The target was a DUF3662 domain-containing protein.

Target sequence: MALKNVESRLERLFDRTFAKGLRSHVQPIEIAQRIARELDLAARIGPSSTMAPNDIRIFLSAEDTPRFQGFEQTTIDELAASVREHALQEGYDFVGPVAVQIFEDNSLTMGQVGIRVNFLSGQPQPKLVSIGGGQYNLTERPQVIGRTAESDIMVADPNVSRRHAEIWTTPDGVGLRDLGSTNGTLVNGRRIETVLVRPHDEISIGSQVFRIELA

Starting binder sequence: SKEEKDRRLSKIKNMAYAMFYSAKEYGNLTKEEIKEIISILKEILDKVELNQFQRFEFRLLYRLFKEFLSRM

The two are predicted to dock like this:
Amino acid sequence: MALKNVESRLERLFDRTFAKGLRSHVQPIEIAQRIARELDLAARIGPSSTMAPNDIRIFLSAEDTPRFQGFEQTTIDELAASVREHALQEGYDFVGPVAVQIFEDNSLTMGQVGIRVNFLSGQPQPKLVSIGGGQYNLTERPQVIGRTAESDIMVADPNVSRRHAEIWTTPDGVGLRDLGSTNGTLVNGRRIETVLVRPHDEISIGSQVFRIELA
Amino acid sequence: SKEEKDRRLSKIKNMAYAMFYSAKEYGNLTKEEIKEIISILKEILDKVELNQFQRFEFRLLYRLFKEFLSRM
Repeated sequence: MALKNVESRLERLFDRTFAKGLRSHVQPIEIAQRIARELDLAARIGPSSTMAPNDIRIFLSAEDTPRFQGFEQTTIDELAASVREHALQEGYDFVGPVAVQIFEDNSLTMGQVGIRVNFLSGQPQPKLVSIGGGQYNLTERPQVIGRTAESDIMVADPNVSRRHAEIWTTPDGVGLRDLGSTNGTLVNGRRIETVLVRPHDEISIGSQVFRIELA
Repeated sequence: SKEEKDRRLSKIKNMAYAMFYSAKEYGNLTKEEIKEIISILKEILDKVELNQFQRFEFRLLYRLFKEFLSRM
């Protein structure tokens, strides 16, 4: 089983570090699970869909806040992605962009987490998201996806053309156009010239896979 | 089994978090060791069936180590 193999590889590295297990520290998975529960509890039936709160505030003790030092934005981005994935799974829509913020609350002790969720109006903004975690805000102005640093969205892959594709927002969805690339642009495994892309669609450019997320 | 998979994933995430915070505090991992951890995490993300919270957890770990490596 591949999982047993990767566990053993990691365990060898772990044994060398003399690292101790985490004590009394808040685990990010616990935060993600509590947020999902708060969304489910606060969700409201709207005219066309079930609506979930989009403003998420997390409160941590002074003792727990330093674990995120230097990596707060990465953690926030992944928590926001988890919120959007949960909403997609449950069929929730948002009244505005998902915003996650972490605050220090000196009234909390180590291991305690406060979560508050609210509805805050605004327009959702489409993002292009890669499996590697790269996120790119999309605009009405076409952005070039390509291999070089001159590209708006750089994909460092030899199978990607210098100017491979362009991507933009419209009122009807996200536009994607192949720019005459050598290896083509695929959506759900099919080569395209120009299409509208939806959040479920899988976009392949070179060896990289992307999806649209609505924030 | 599902229970055995979940147990192994939980052990893996605990080791990865411990190593991340140890490296952050003491600098006790080399670039090559961090690259290997990143490779392991990517294999899990690519090849293992994960529920939504497991996927969040391993994506976060993957990105934490990638970010740490980028600053070395």

All structures and binding outcomes here were computed, and none was tested by experiment.

## Mutant 1: K13Q/F56Q

Binder K13 had hydrogen-bonded to target Q27, while F56, on helix 3, lay among target P28, I29, A32, E78, L79 and S82. The predicted effect of K13Q/F56Q on binding was severely detrimental. The mutant could not be placed reliably on the target. Losing a well-surrounded aromatic ring was a likely cause, although K13Q may have contributed.

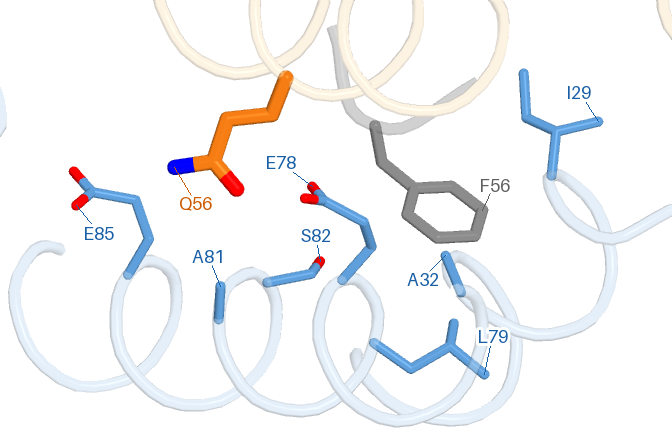
F56Q is shown with the old side chain in gray, the new one in orange, and target residues including I29, A32 and L79 in blue. Each close-up shows one of several predicted models, with close polar atoms joined by dashes; a bond that most other predictions lack is treated as absent in the text.

## Mutant 2: K24Y/E33D

Binder K24 had touched target F71 and hydrogen-bonded to the backbone of P66, R67 and Q69, while binder E33 met target L13. Modelling indicated that K24Y/E33D left interface strength about the same, so the starting design remained the current lead. Y24 kept only the F71 contact, whereas D33 retained L13 and formed a salt bridge with target R16. Gains and losses may have cancelled.

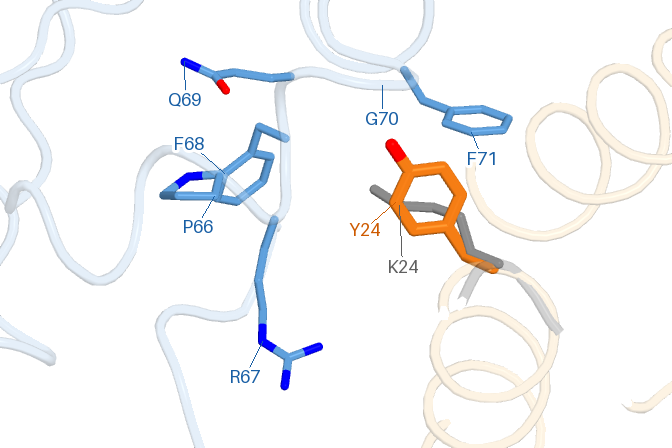
K24Y is shown beside target residues P66 through F71.

## Mutant 3: S22L/R71Q

Binder S22 had rested against target A19, and R71 had touched target F71 and hydrogen-bonded to the G70 backbone. After S22L/R71Q, predicted affinity was much lower. L22 found no consistent partner, and Q71 kept F71 but lost the hydrogen bond. Leucine may have been too bulky for the serine's place, or glutamine too short to reach the backbone.

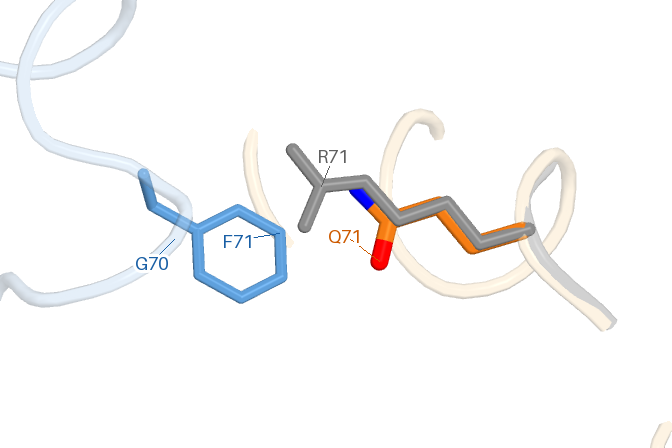
R71Q is shown with target G70 and F71.

## Mutant 4: E36L/E67N

Binder E36, on helix 2, had contacted target L13, and E67, on helix 3, target F71. The computed effect of E36L/E67N on binding was detrimental. L36 only grazed L13 despite being more hydrophobic. N67 kept F71 and hydrogen-bonded to target T74, making E36L the likelier, though unproven, cause.

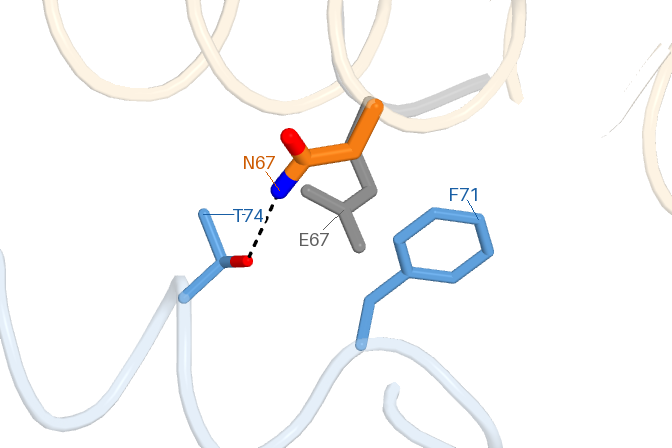
E67N is shown with target F71 and T74.

## Mutant 5: L60R/F68L

On binder helix 3, L60 had nestled among target P28, T74, T75 and E78, and F68 had met target F71. In the model, L60R/F68L greatly weakened the interface. Neither new residue held a lasting contact, and the binder shifted, pulling helix 1 away from target Q27, P28 and F71. A long, charged arginine probably fitted poorly in the leucine's site, though the missing ring may also have mattered.

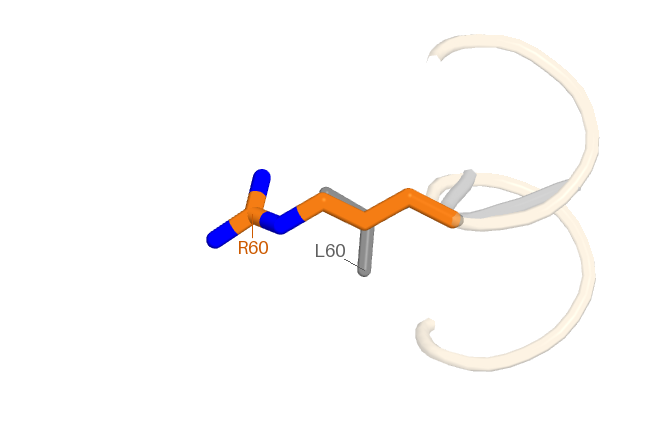
L60R is shown with the old binder overlaid on the new pose and no target residue near enough to draw.

## Mutant 6: K11Y/A18M

On binder helix 1, K11 had formed salt bridges with target E7 and E11, while A18 only brushed target F14, A19 and K20. With K11Y/A18M, expected affinity fell. Y11 touched both glutamates and hydrogen-bonded to E11, and M18 settled against F14 and A19, but binder Y21 lost target L22. The added packing apparently did not repay the lost charge pairing.

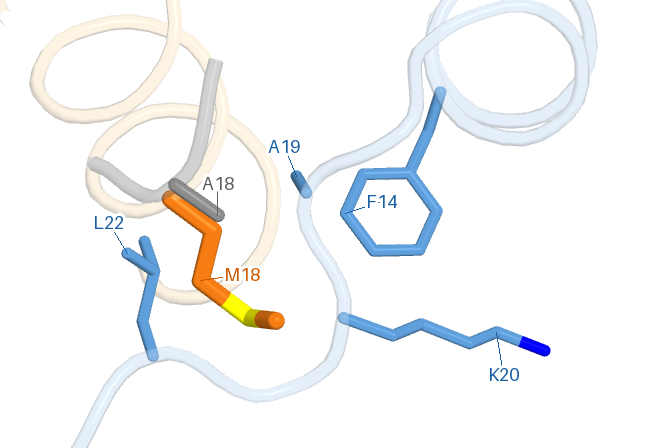
A18M is shown among target F14, A19, K20 and L22.

## Mutant 7: N14S/F53V

Binder N14 had only skimmed target Q27, whereas F53 covered target I29, A32, Q33 and A36. N14S/F53V had a strongly unfavorable effect on predicted binding. No dependable bound structure emerged. The small, branched valine probably could not span the helical surface that phenylalanine had covered, although it was not tested alone.

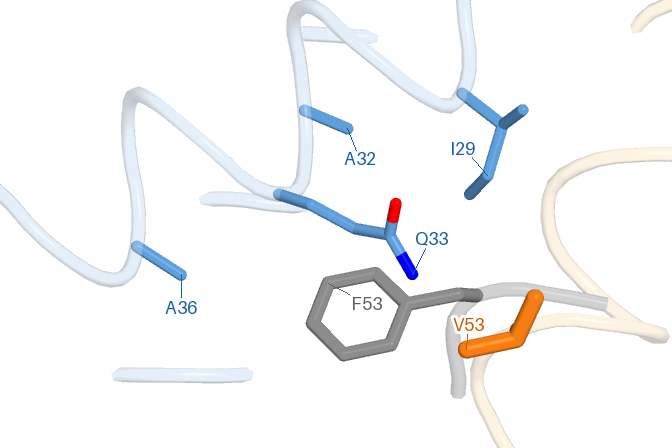
F53V is shown with target I29, A32, Q33 and A36.

## Mutant 8: K13R/Y21W

On binder helix 1, K13 had hydrogen-bonded to target Q27, and Y21 had lain against target L22 and R67, hydrogen-bonding to the latter. Modelling indicated that K13R/Y21W strengthened the interface, and this mutant became the current lead. R13 kept the Q27 bond and reached target I29, while W21 stayed against R67 without a hydrogen bond. Binder E36 also paired with target R9. Arginine's reach and tryptophan's broad ring could each have helped.

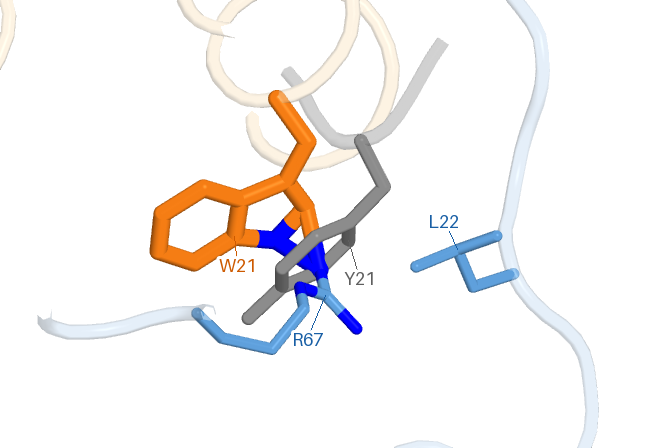
Y21W is shown with target L22 and R67.

## Mutant 9: E33L/L60Q

In the current lead, E33 had touched target L13 and formed a salt bridge with R16, while L60 sat among target P28, T74, T75 and E78. After E33L/L60Q, computed affinity dropped sharply. The binder's position was too uncertain to assign contacts. As with L60R, a polar side chain seemed ill-suited to this site, but E33L also removed a complementary charge.

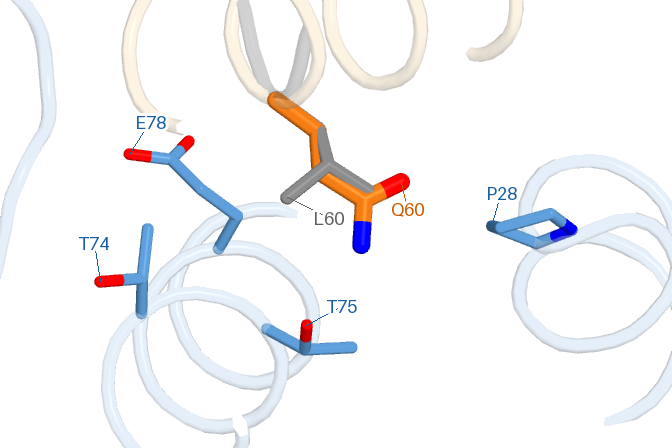
L60Q is shown overlaid on the earlier design's pose, with target P28, T74, T75 and E78.

## Mutant 10: R13I/K24R

Binder R13 had engaged target Q27 and I29, and K24 had touched target F71 and hydrogen-bonded to the P66 and Q69 backbone. The modelled effect of R13I/K24R on binding was unfavorable. I13 made no persistent contact, whereas R24 kept the lysine's partners and added a backbone bond to target R67. This suggested that losing the long hydrogen-bond donor at position 13 was the main cost.

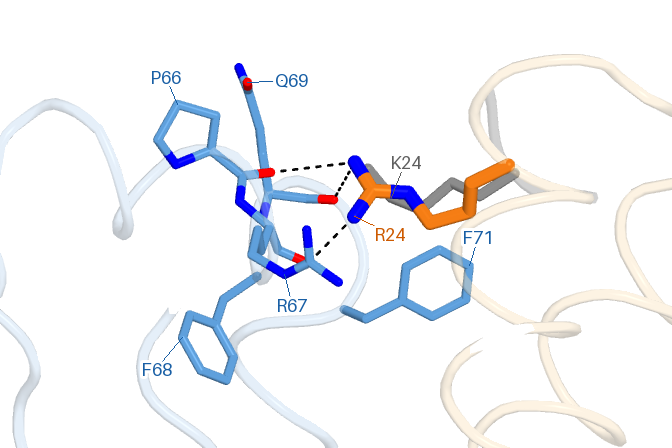
K24R is shown near target P66, R67, Q69 and F71.

## Mutant 11: Y17W/Q52E

Binder Y17 had leaned on target P28, and Q52, on helix 3, had hydrogen-bonded to target H86 and Q89. Y17W/Q52E was predicted to strengthen the interface, and both mutations joined the current lead. W17 stayed on P28, while E52 touched H86 and Q89 and kept the H86 bond. These similar contacts did not explain the gain, though a larger ring against proline or a carboxylate beside histidine might have helped.

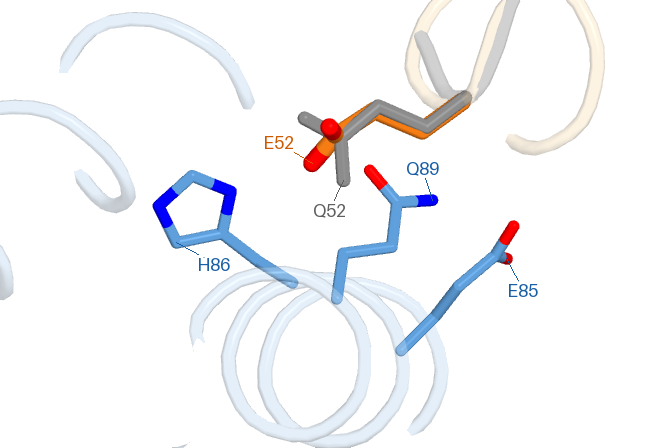
Q52E is shown with target E85, H86 and Q89.

## Mutant 12: Y26R/R63L

Binder Y26 had made marginal contact with target L22, and R63 had touched target T74 and formed a salt bridge with E78. After Y26R/R63L, predicted affinity was essentially unchanged, and neither mutation was kept. R26 lay against L22 and hydrogen-bonded to the target F18 backbone, while L63 merely touched E78. The new interactions may have offset the lost salt bridge.

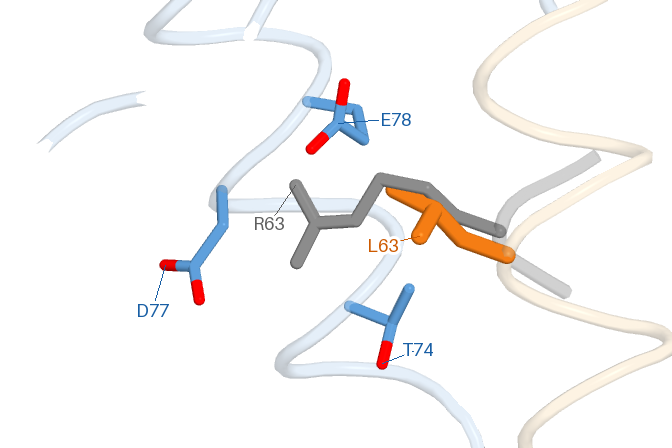
R63L is shown with target T74, D77 and E78.

## Mutant 13: S39K/E57A

Binder S39, on helix 2, had scarcely reached target R9, and E57, on helix 3, had rested on target I29. The computed effect of S39K/E57A on binding was favorable, making this the current lead. A57 kept I29, which binder R13 also contacted, while K39 put a positive charge near R9. Since like charges repel, removing a carboxylate from beside hydrophobic I29 was the more plausible benefit, though the mutations were not separated.

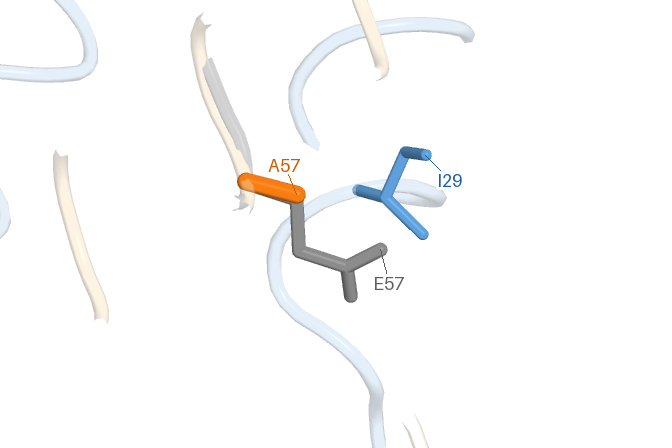
E57A is shown beside target I29.

## Mutant 14: I12Y/F56N

Binder I12 had contacted target E7 and L10, and F56 had filled the site around target I29, A32 and L79. According to the model, I12Y/F56N weakened the interface severely. Y12 kept its partners, added target L3 and hydrogen-bonded to E7, although neighboring helix 1 contacts were lost. N56 reached only target S82. As with F56Q, a small polar amide appeared unable to replace the ring's hydrophobic packing.

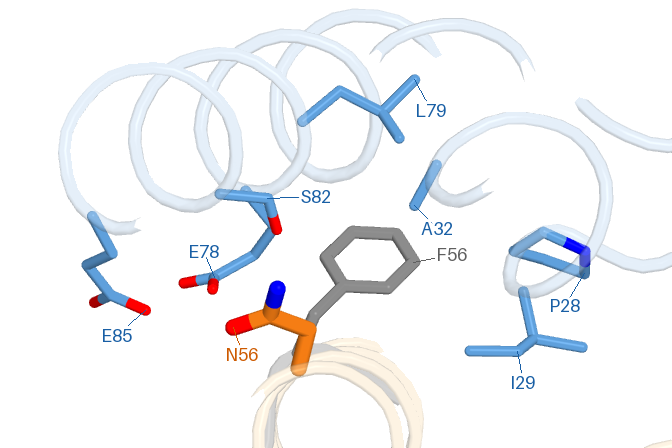
F56N is shown among target residues including P28, I29, A32, L79 and S82.

## Mutant 15: M15E/L60S

Binder M15 had lain across target L10, E11 and F14, and L60 against target P28, T74, T75 and E78. After M15E/L60S, expected affinity was lower. E15 kept F14 but brought its negative charge close to target E11, and S60 retained only E78. Repulsion and reduced nonpolar packing could both have contributed.

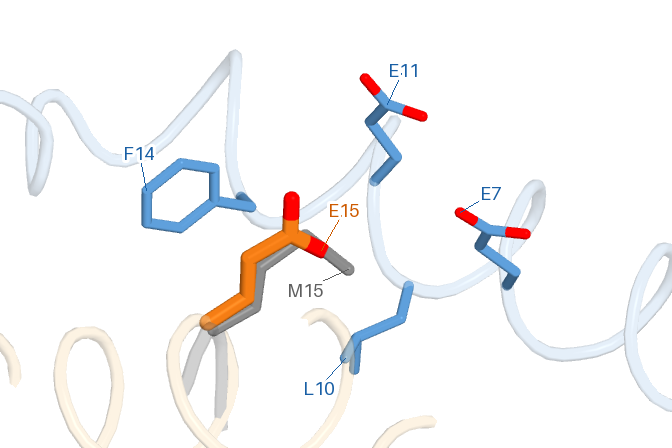
M15E is shown with target E7, L10, E11 and F14.

## Final design and target preferences

Mutant 13 was the best design overall, with predicted binding far better than that of the start. It carried K13R/Y17W/Y21W/S39K/Q52E/E57A, and its interface was modelled with confidence.

Final binder sequence: SKEEKDRRLSKIRNMAWAMFWSAKEYGNLTKEEIKEIIKILKEILDKVELNEFQRFAFRLLYRLFKEFLSRM

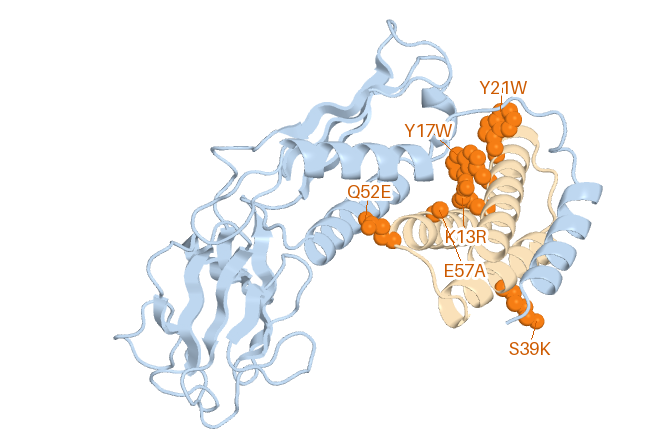
The final complex is shown with the target in pale blue, the binder in pale orange and the side chains that differ from the start as orange spheres.

Because mutations came in pairs, preferences at single positions remained inferences. Most clearly, the predictions favored a hydrophobic face on binder helix 3, with aromatic F53 and F56 over target I29 and A32, and L60 between target P28 and T75. Small, uncharged A57 and acidic E52 appeared to suit the edges of this patch.

On binder helix 1, they favored a long, basic residue at 13 near target Q27 and I29, and tryptophans at 17 and 21 against target P28 and R67, respectively. They also favored keeping nonpolar M15 against target L10 and F14, and positive K11 opposite target E7 and E11. Binder positions 24, 26, 33 and 63 tolerated some change.

Above all, the predictions argued against polar residues at binder positions 56 and 60 and a smaller residue at 53. Added hydrophobic bulk was no dependable route to better predicted binding, since mutants carrying A18M, S22L or E36L all lost ground.